A nanobody against the BRCT domain of a DNA ligase

The surface this nanobody covers is built from a short helix, the strands beside it and the loops around them, mixing hydrophobic side chains with charges and exposed backbone. It belongs to the BRCT domain of DNA ligase from Acidiphilium cryptum. All structures here are computed, and each mutation's effect is inferred from how a model rates the interface, not from measurement.

Target: AAGGALAGKTIVFTGTLESLTRPEAKARAEALGARVTESVSKKTDFVVVGADAGSKAAKAASLGVTVLSEAEFRSLAGLPPG

Starting nanobody: QVQLQESGGGLVQPGGSLRLSCTASESIDSFALIGWYRQISGKERELVARIFTGNGNIDYSDSVKGRFTITRDNTKNTVYLQMNSLKRGDTAVYYCNAKPLARGSAGEIWGQGTQVTVSS

This is the structural model for those sequences.
């Protein structure tokens, strides 16, 4: 349904997630109304950072984009503790 | 600039209770998440409790489950941490922490910290 918890939000995933694959994380975010993109920009609302996140995490910090851990994303998305 | 102000820390005996307050300079709904971390002397900051504003989900660390309760009062822009059955191991500086919902915000916000000391 429209109007999910992340409706209107743009999310980037970066690095290796511990308990979710990237496709699983993307599917869950989209089910909650988010748009998932591959590049961090000032229009990005959240960057979810896994291990070895690289340049996308640094770009998020430089642009003031809110950074979430995988655990934070799971709780935001209503997923059980991993 | 968004600010978080903690209050309510102090000295309490083991088994006692305290309630911490964290008052934000904006509506609680302007954050994606808000909650409490603590730093026990000589250790890294650790999660205590946090609220995800969009869905109301609450995370508690295992060490505080059943003893601490996080709540919010949107009319006062305040998040509370009710700490019951306090133990000497709960002695720490407690920090309020929030992450913004809106793009272009300052990222992560921390309060100044409030000391909680559990001692007889």
């Amino acid at each position: 349904a429209a109007g999910g918890a992340l409706a209107g939000k743009t999310i980037v995933f970066t690095g290796t997630l511990e308990s979710l694959t990237r496709p699983e994380a993307k599917a869950r975010a989209e089910a909650l109304g988010a748009r998932v993109t591959e590049s961090v920009s000032k229009k990005t609302d959240f960057v979810v950072v896994g291990a070895d996140a690289g340049s996308k995490a640094a770009k998020a910090a430089s642009l003031g984009v809110t950074v979430l851990s995988e655990a934070e994303f799971r709780s935001l998305a209503g997923l059980p503790p991993g | 600039q968004v600010q978080l102000q903690e209050s309510g820390g102090g000295l309490v005996q083991p088994g006692g209770s305290l309630r911490l307050s964290c008052t934000a300079s904006e509506s609680i709904d302007s954050f994606a998440l808000i909650g409490w971390y603590r730093q026990i002397s000589g250790k890294e900051r650790e999660l205590v409790a946090r609220i995800f504003t969009g869905n109301g989900n609450i995370d508690y660390s295992d060490s505080v489950k059943g003893r601490f309760t996080i709540t919010r009062d949107n009319t006062k822009n305040t998040v509370y941490l009710q700490m019951n059955s306090l133990k000497r191991g709960d002695t720490a500086v407690y920090y309020c922490n929030a992450k913004p919902l809106a793009r272009g915000s300052a990222g992560e916000i921390w309060g100044q910290g409030t000391q909680v000391t559990v001692s007889s």

Numbering is sequential along each chain, with no antibody scheme applied. At the start, the binder's CDR1 touches target Phe46 and Glu72, CDR2 covers the helix at Glu72, Ser75 and Leu76, and CDR3 reaches from Glu72 across Thr66 to Lys9 and Asp45. Each round mutates the running best, initially this design.

Round 1 tries N57L/L101N, and predicted affinity falls. Binder Asn57 in CDR2 hydrogen-bonds to the backbone of target Ser75, while Leu101 in CDR3 packs against target Lys9 and Phe46. The mutations put a nonpolar group at the polar contact and a polar group at the nonpolar one. Either could hurt, but the model cannot place the variant reliably.

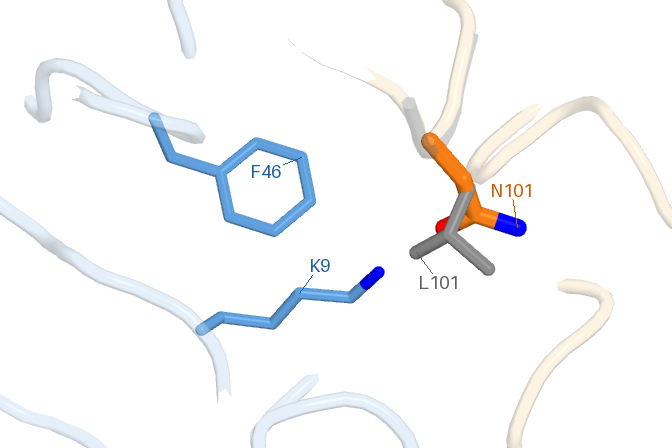
L101N near target Lys9 and Phe46, with the old side chain gray, the new one orange and target residues blue. The close-ups each come from a single predicted structure, whose polar contacts are dashed; some don't hold up in repeat predictions, and the text doesn't count them.

Round 2, L33F/R50M/D59Q/P100G, scores far below the start. Methionine cannot keep binder Arg50's salt bridge to target Glu72, and phenylalanine adds bulk where Leu33 meets that same glutamate. Binder Asp59's hydrogen bond to target Ser75 and Pro100's backbone bond to target Thr66 are also at risk. With no trustworthy pose, the blame cannot be divided.

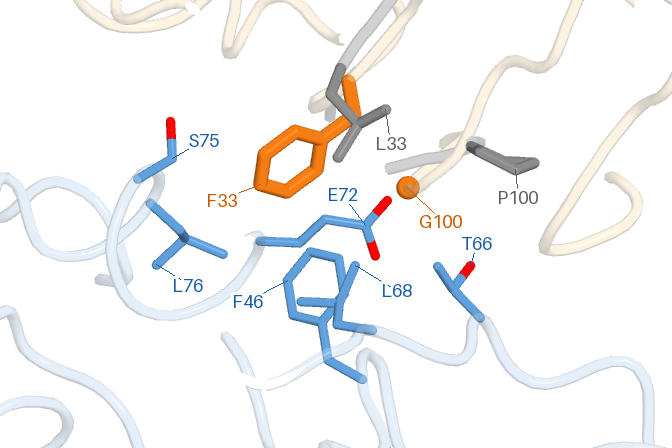
L33F and P100G with target Phe46, Thr66, Glu72 and nearby residues.

In round 3, P100G/L101F is predicted to weaken binding sharply. Glycine could still bond to target Thr66 through its backbone, but it may loosen a loop that proline holds stiff. Phenylalanine may also fit poorly in leucine's place against target Lys9 and Phe46. The variant's placement is too uncertain to check either idea.

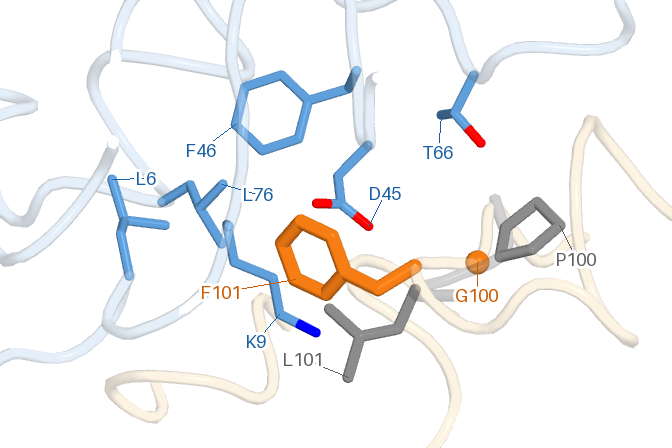
P100G and L101F with target Lys9, Phe46 and Thr66.

Round 4 brings N57Y/P100N, which is much less likely to bind, by the model. A bulky ring replaces the small amide that bonds to target Ser75, and a more flexible residue replaces the proline at target Thr66. No dependable pose emerges, and the start remains the running best.

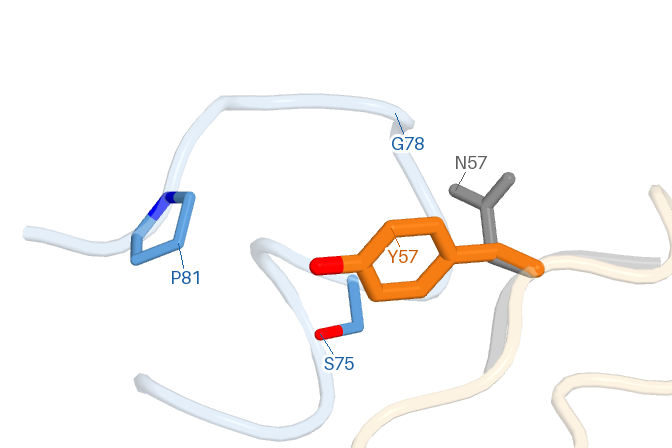
N57Y laid onto the earlier design's pose, near target Ser75, Gly78 and Pro81.

With N57R/G104Q in round 5, predicted affinity rises. Binder Arg57 lies against target Ser75 and hydrogen-bonds to the backbone of Leu79, in the loop beyond the helix. Arginine's length and hydrogen-bond donors suit that more distant partner. Binder Gly104 only grazed target Gly64, and Gln104 makes no consistent contact, so Arg57 is the likelier contributor. Both mutations carry forward.

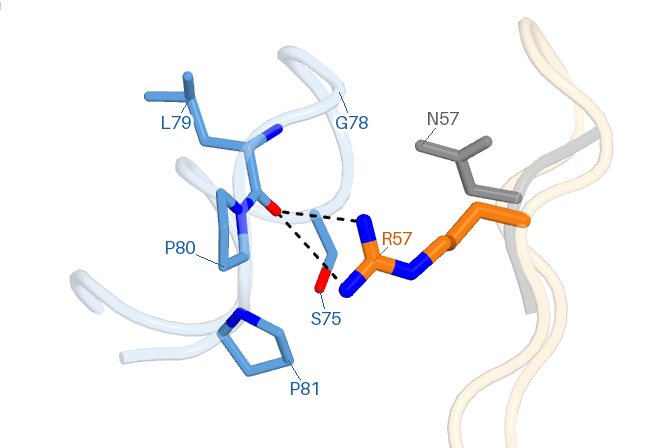
N57R with target Ser75, Gly78, Leu79, Pro80 and Pro81.

Round 6 combines A32E/R57K/R103Y/G107A and scores far below the running best. It puts a charge where binder Ala32 packs against target Phe46, and trades the arginine reaching target Leu79 for lysine, which has fewer donors. Bulk or shape also changes at binder Arg103, now just brushing target Asp45, and at Gly107, which skims target Gly64 to Thr66. The model finds no convincing arrangement.

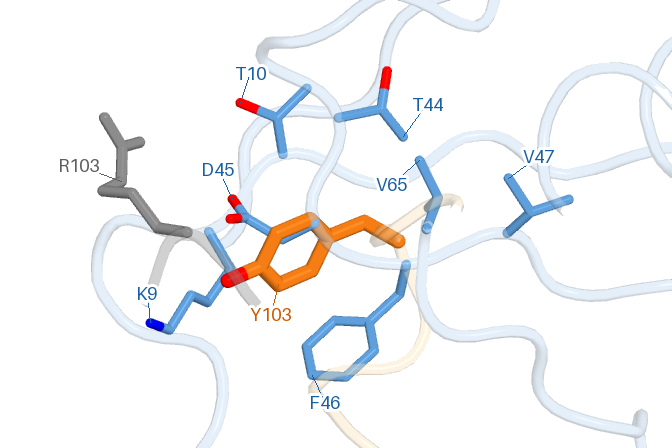
R103Y laid onto the earlier design's pose, near target Lys9, Thr44, Asp45 and Phe46.

The round 7 variant, P100S/R103P, is expected to be a much weaker binder. It removes the proline at target Thr66 and inserts one near target Asp45. Proline restricts the backbone and lacks an amide hydrogen, so moving it may reshape CDR3, though no reliable pose confirms this.

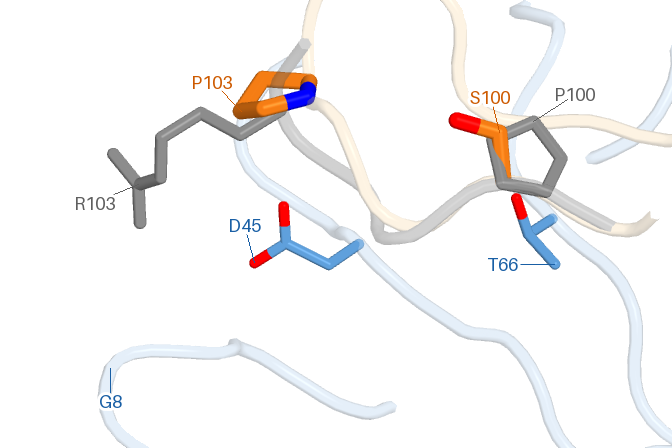
P100S and R103P laid onto the earlier design's pose, with target Gly8, Asp45 and Thr66.

Round 8 makes D59N/A102S, which is predicted to strengthen binding. Binder Ala102 hardly reached target Lys9, whereas serine, with its small added hydroxyl, hydrogen-bonds to it. Binder Asn59 loses aspartate's bond to target Ser75, but Arg57 gains contact with target Gly78 and Leu101 with target Ala5. The serine offers the simplest explanation, although it is not tested alone. This pair joins the running best.

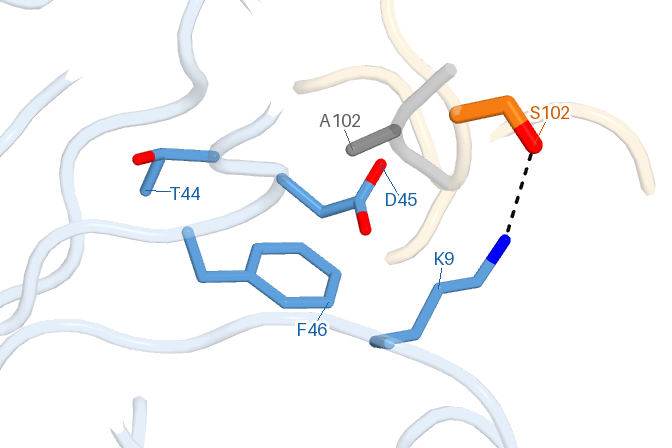
A102S with target Lys9, Thr44, Asp45 and Phe46.

After S102N/R103K in round 9, predicted affinity is essentially unchanged. Binder Asn102 keeps the hydrogen bond to target Lys9. Arg103 had bonded to the backbone of target Lys42, Thr44 and Leu63; lysine keeps only the Leu63 bond and settles against Gly64 and Val65. Binder Leu101 also loses a backbone bond to Lys9. These similar polar side chains seem tolerated, but the running best stays.

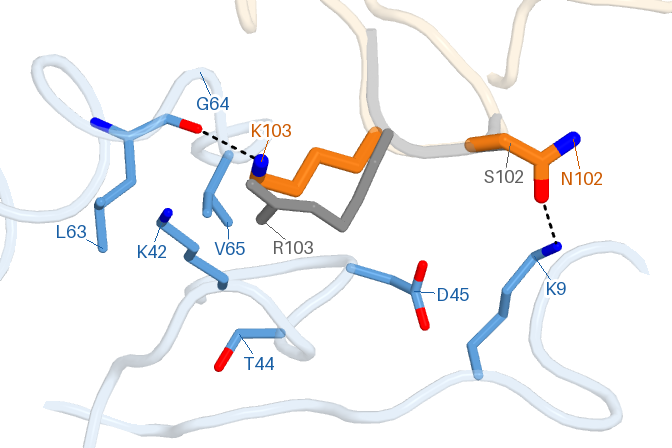
S102N and R103K with target Lys9, Lys42, Thr44, Leu63 and Gly64.

Round 10, R57L/L101Q/A106F/G107T, brings a steep fall in predicted affinity. Leucine cannot make binder Arg57's bonds to the backbone of target Gly78 and Leu79, and glutamine makes the packing at target Ala5 and Lys9 more polar. Binder positions 106 and 107 both grow beside target Gly64. Without a credible pose, no single cause stands out.

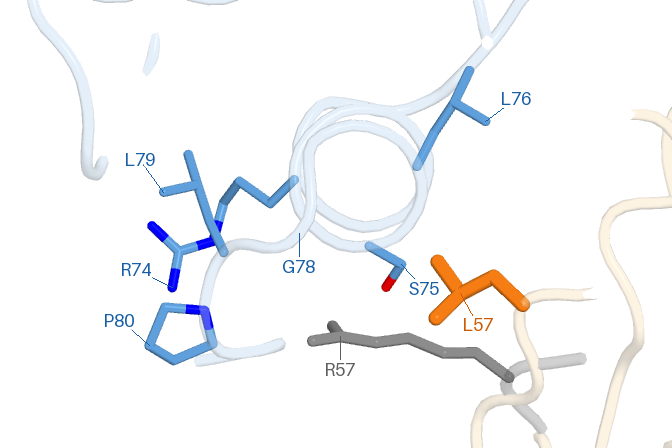
R57L with target Ser75, Leu76, Gly78 and Leu79.

In round 11, A32T/N59Y/K99R/R103K scores far below the running best, and its placement is uncertain. R103K was tolerated in round 9, so suspicion falls on the others. Binder Thr32 and Tyr59 add bulk by target Phe46 and Ser75. Binder Lys99 packs on target Thr66, bonds to the Val67 backbone and pairs with Glu72, a geometry that arginine may not reproduce despite its matching charge.

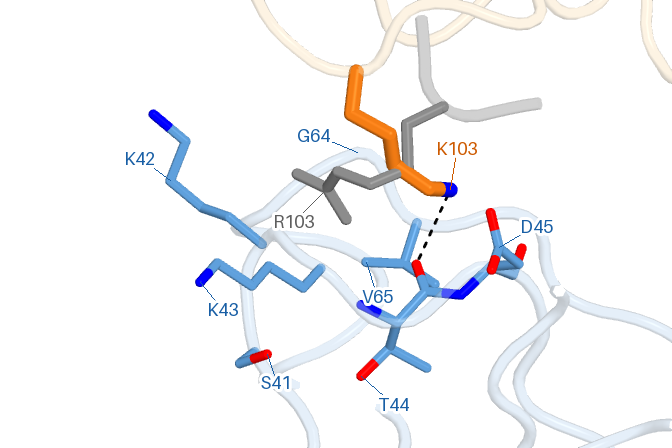
R103K with target Lys42, Lys43, Thr44 and Asp45.

Round 12 tests F52Y/G107V, and the variant is far less likely to bind, by the model. Binder Phe52 rests on target Glu72, Ser75 and Leu76, where an extra hydroxyl may lack room. Valine adds a branched side chain where binder Gly107 runs along target Gly64 to Val67. Crowding at either site is plausible, but the pose is unresolved.

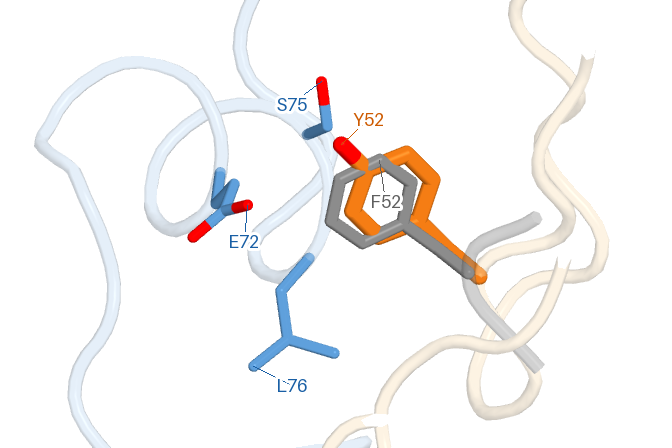
F52Y with target Glu72, Ser75 and Leu76.

For round 13 the mutations are P100A/Q104G, and the design is expected to be a stronger binder. Binder Ala100 keeps the backbone bond to target Thr66, while position 104 returns to glycine and makes no stable contact. The gains lie elsewhere: binder Gly107 forms backbone hydrogen bonds with target Gly64 and Thr66, and Arg103 swaps its Leu63 bond for one to target Asp45. CDR3 seems to settle better, so proline is dispensable here. Both mutations are kept.

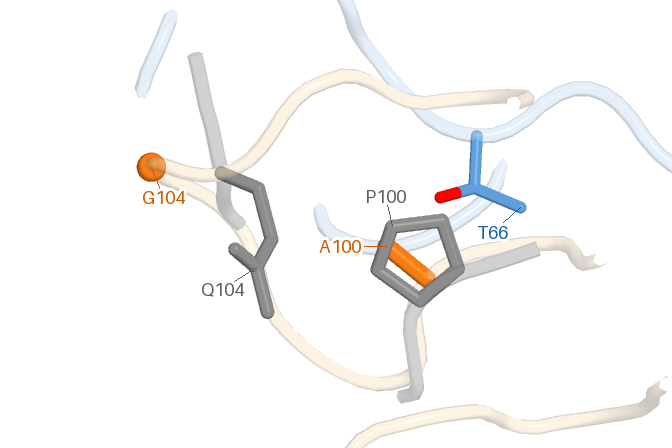
P100A and Q104G with target Thr66.

Round 14's K99L/G107L is predicted to weaken binding greatly. Leucine at 99 can make neither the salt bridge to target Glu72 nor the side-chain bond to Val67. Leucine at 107 adds bulk where the binder's backbone lies close against target Gly64 and Thr66. Either could explain why no reliable pose is found.

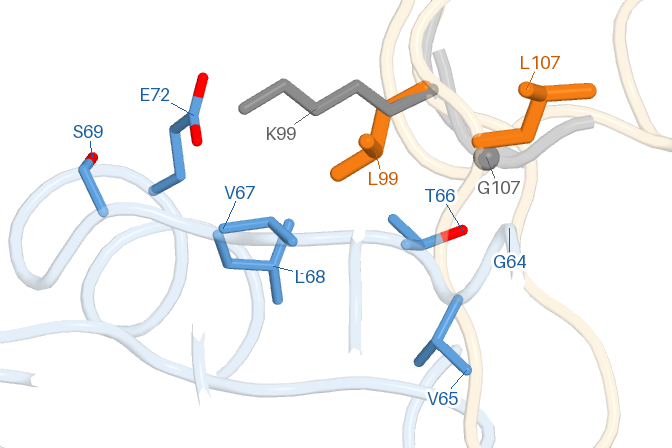
K99L and G107L laid onto the earlier design's pose, with target Gly64, Thr66, Val67 and Glu72.

Round 15 introduces F52V/G54I/N59D/A106F and scores above the running best. Binder Gly54 scarcely met target Ala5, but isoleucine packs against Ala5, Leu6 and Leu76, a hydrophobic patch that suits it. The smaller Val52 keeps target Ser75 and Leu76 while leaving Glu72, and Asp59 regains its bond to Ser75. Binder Phe106 only brushes target Gly64, as alanine did. The gains apparently outweigh lost contacts between binder Arg57 and target Gly78, and between binder Leu101 and target Ala5. All four mutations carry forward.

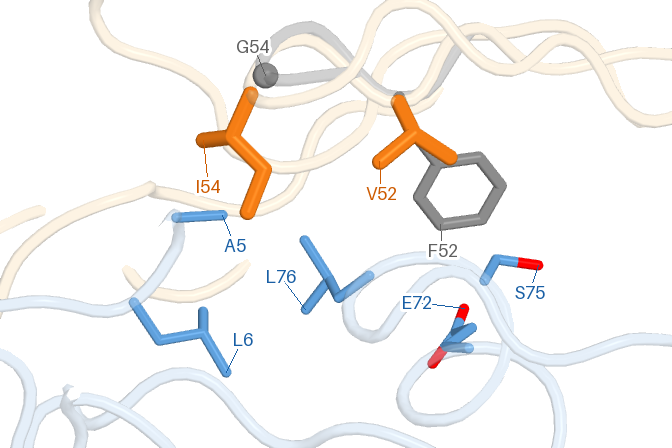
F52V and G54I with target Ala5, Leu6, Glu72, Ser75 and Leu76.

With R57Y/L101F in round 16, predicted affinity drops a long way. Binder Tyr57 still lies on target Ser75 but lacks the bond to Leu79, and Phe101 touches target Lys9 without leucine's backbone bond. Binder Ile54, Ser102 and Arg103 also lose contacts with target Leu6, Lys9 and Asp45, respectively. The rings appear to preserve local packing while disturbing the wider fit.

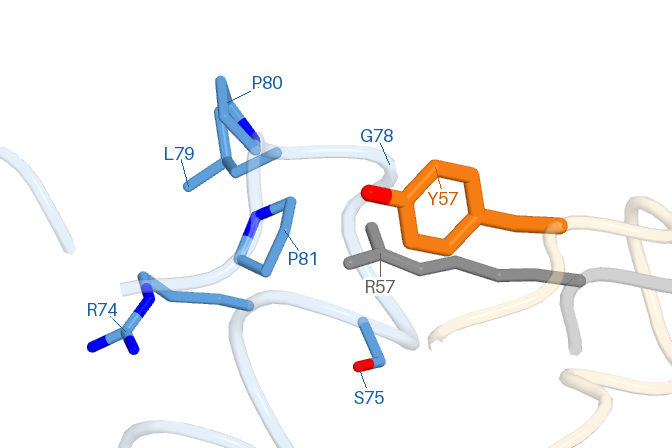
R57Y with target Ser75, Gly78, Leu79 and Pro81.

Round 17 tries N55R/S102L, which is expected to be a weaker binder. Binder Asn55 bonds to the backbone of both target Ser75 and Leu76; arginine keeps only the Leu76 bond while spreading over Ala77 and Gly78. Binder Leu102 cannot replace serine's bond to target Lys9, and Ile54 again loses target Leu6. The added packing probably does not repay these losses.

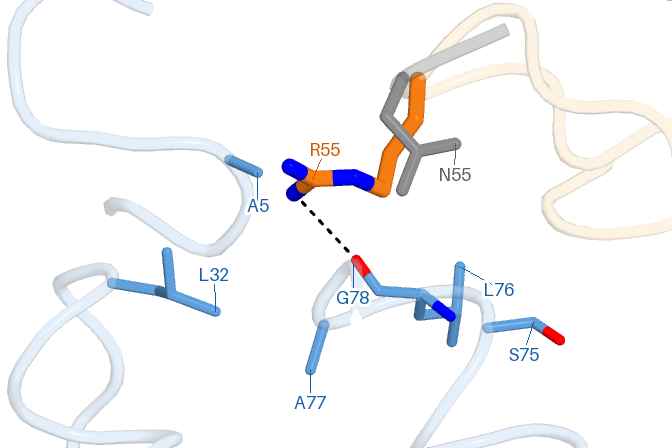
N55R with target Ser75, Leu76, Ala77 and Gly78.

The best design overall comes from round 15. It differs from the start by F52V/G54I/N57R/P100A/A102S/A106F, scores far above it and has a confidently predicted interface.

Final nanobody: QVQLQESGGGLVQPGGSLRLSCTASESIDSFALIGWYRQISGKERELVARIVTINGRIDYSDSVKGRFTITRDNTKNTVYLQMNSLKRGDTAVYYCNAKALSRGSFGEIWGQGTQVTVSS

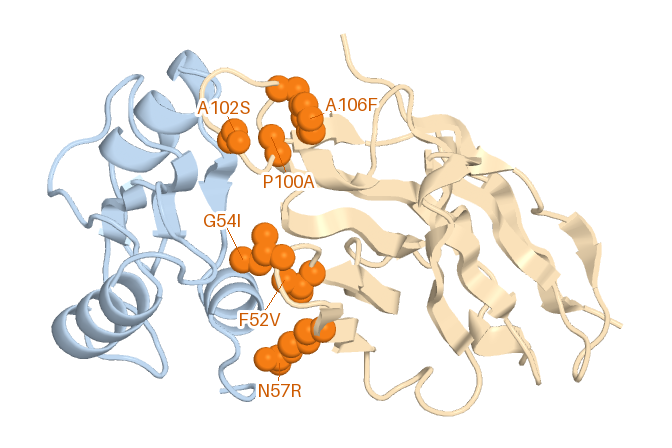
The final complex, with the target pale blue, the binder pale orange and side chains that differ from the start as orange spheres.

Since no mutation is tested alone, the lessons rest on patterns. At the helix, the predictions favor keeping binder Arg50 and Lys99 paired with target Glu72, with Leu33 alongside and a small Ala32 against target Phe46. They favor aliphatic side chains at binder positions 52 and 54, covering target Leu76, Ala5 and Leu6. Around these belong hydrogen-bonding residues: binder Asn55 for the backbone at the helix end, Asp59 for target Ser75 and Arg57 to reach target Leu79.

In CDR3, the predictions favor Ala100 and Gly107 holding their backbone against target Thr66, Leu101 and a small polar residue at 102 meeting target Lys9, and a positive side chain at 103 near target Lys42 to Asp45. They argue against giving position 107 any side chain, replacing Leu101 or Lys99, putting leucine or tyrosine at 57, and trading hydrogen bonds for bulk.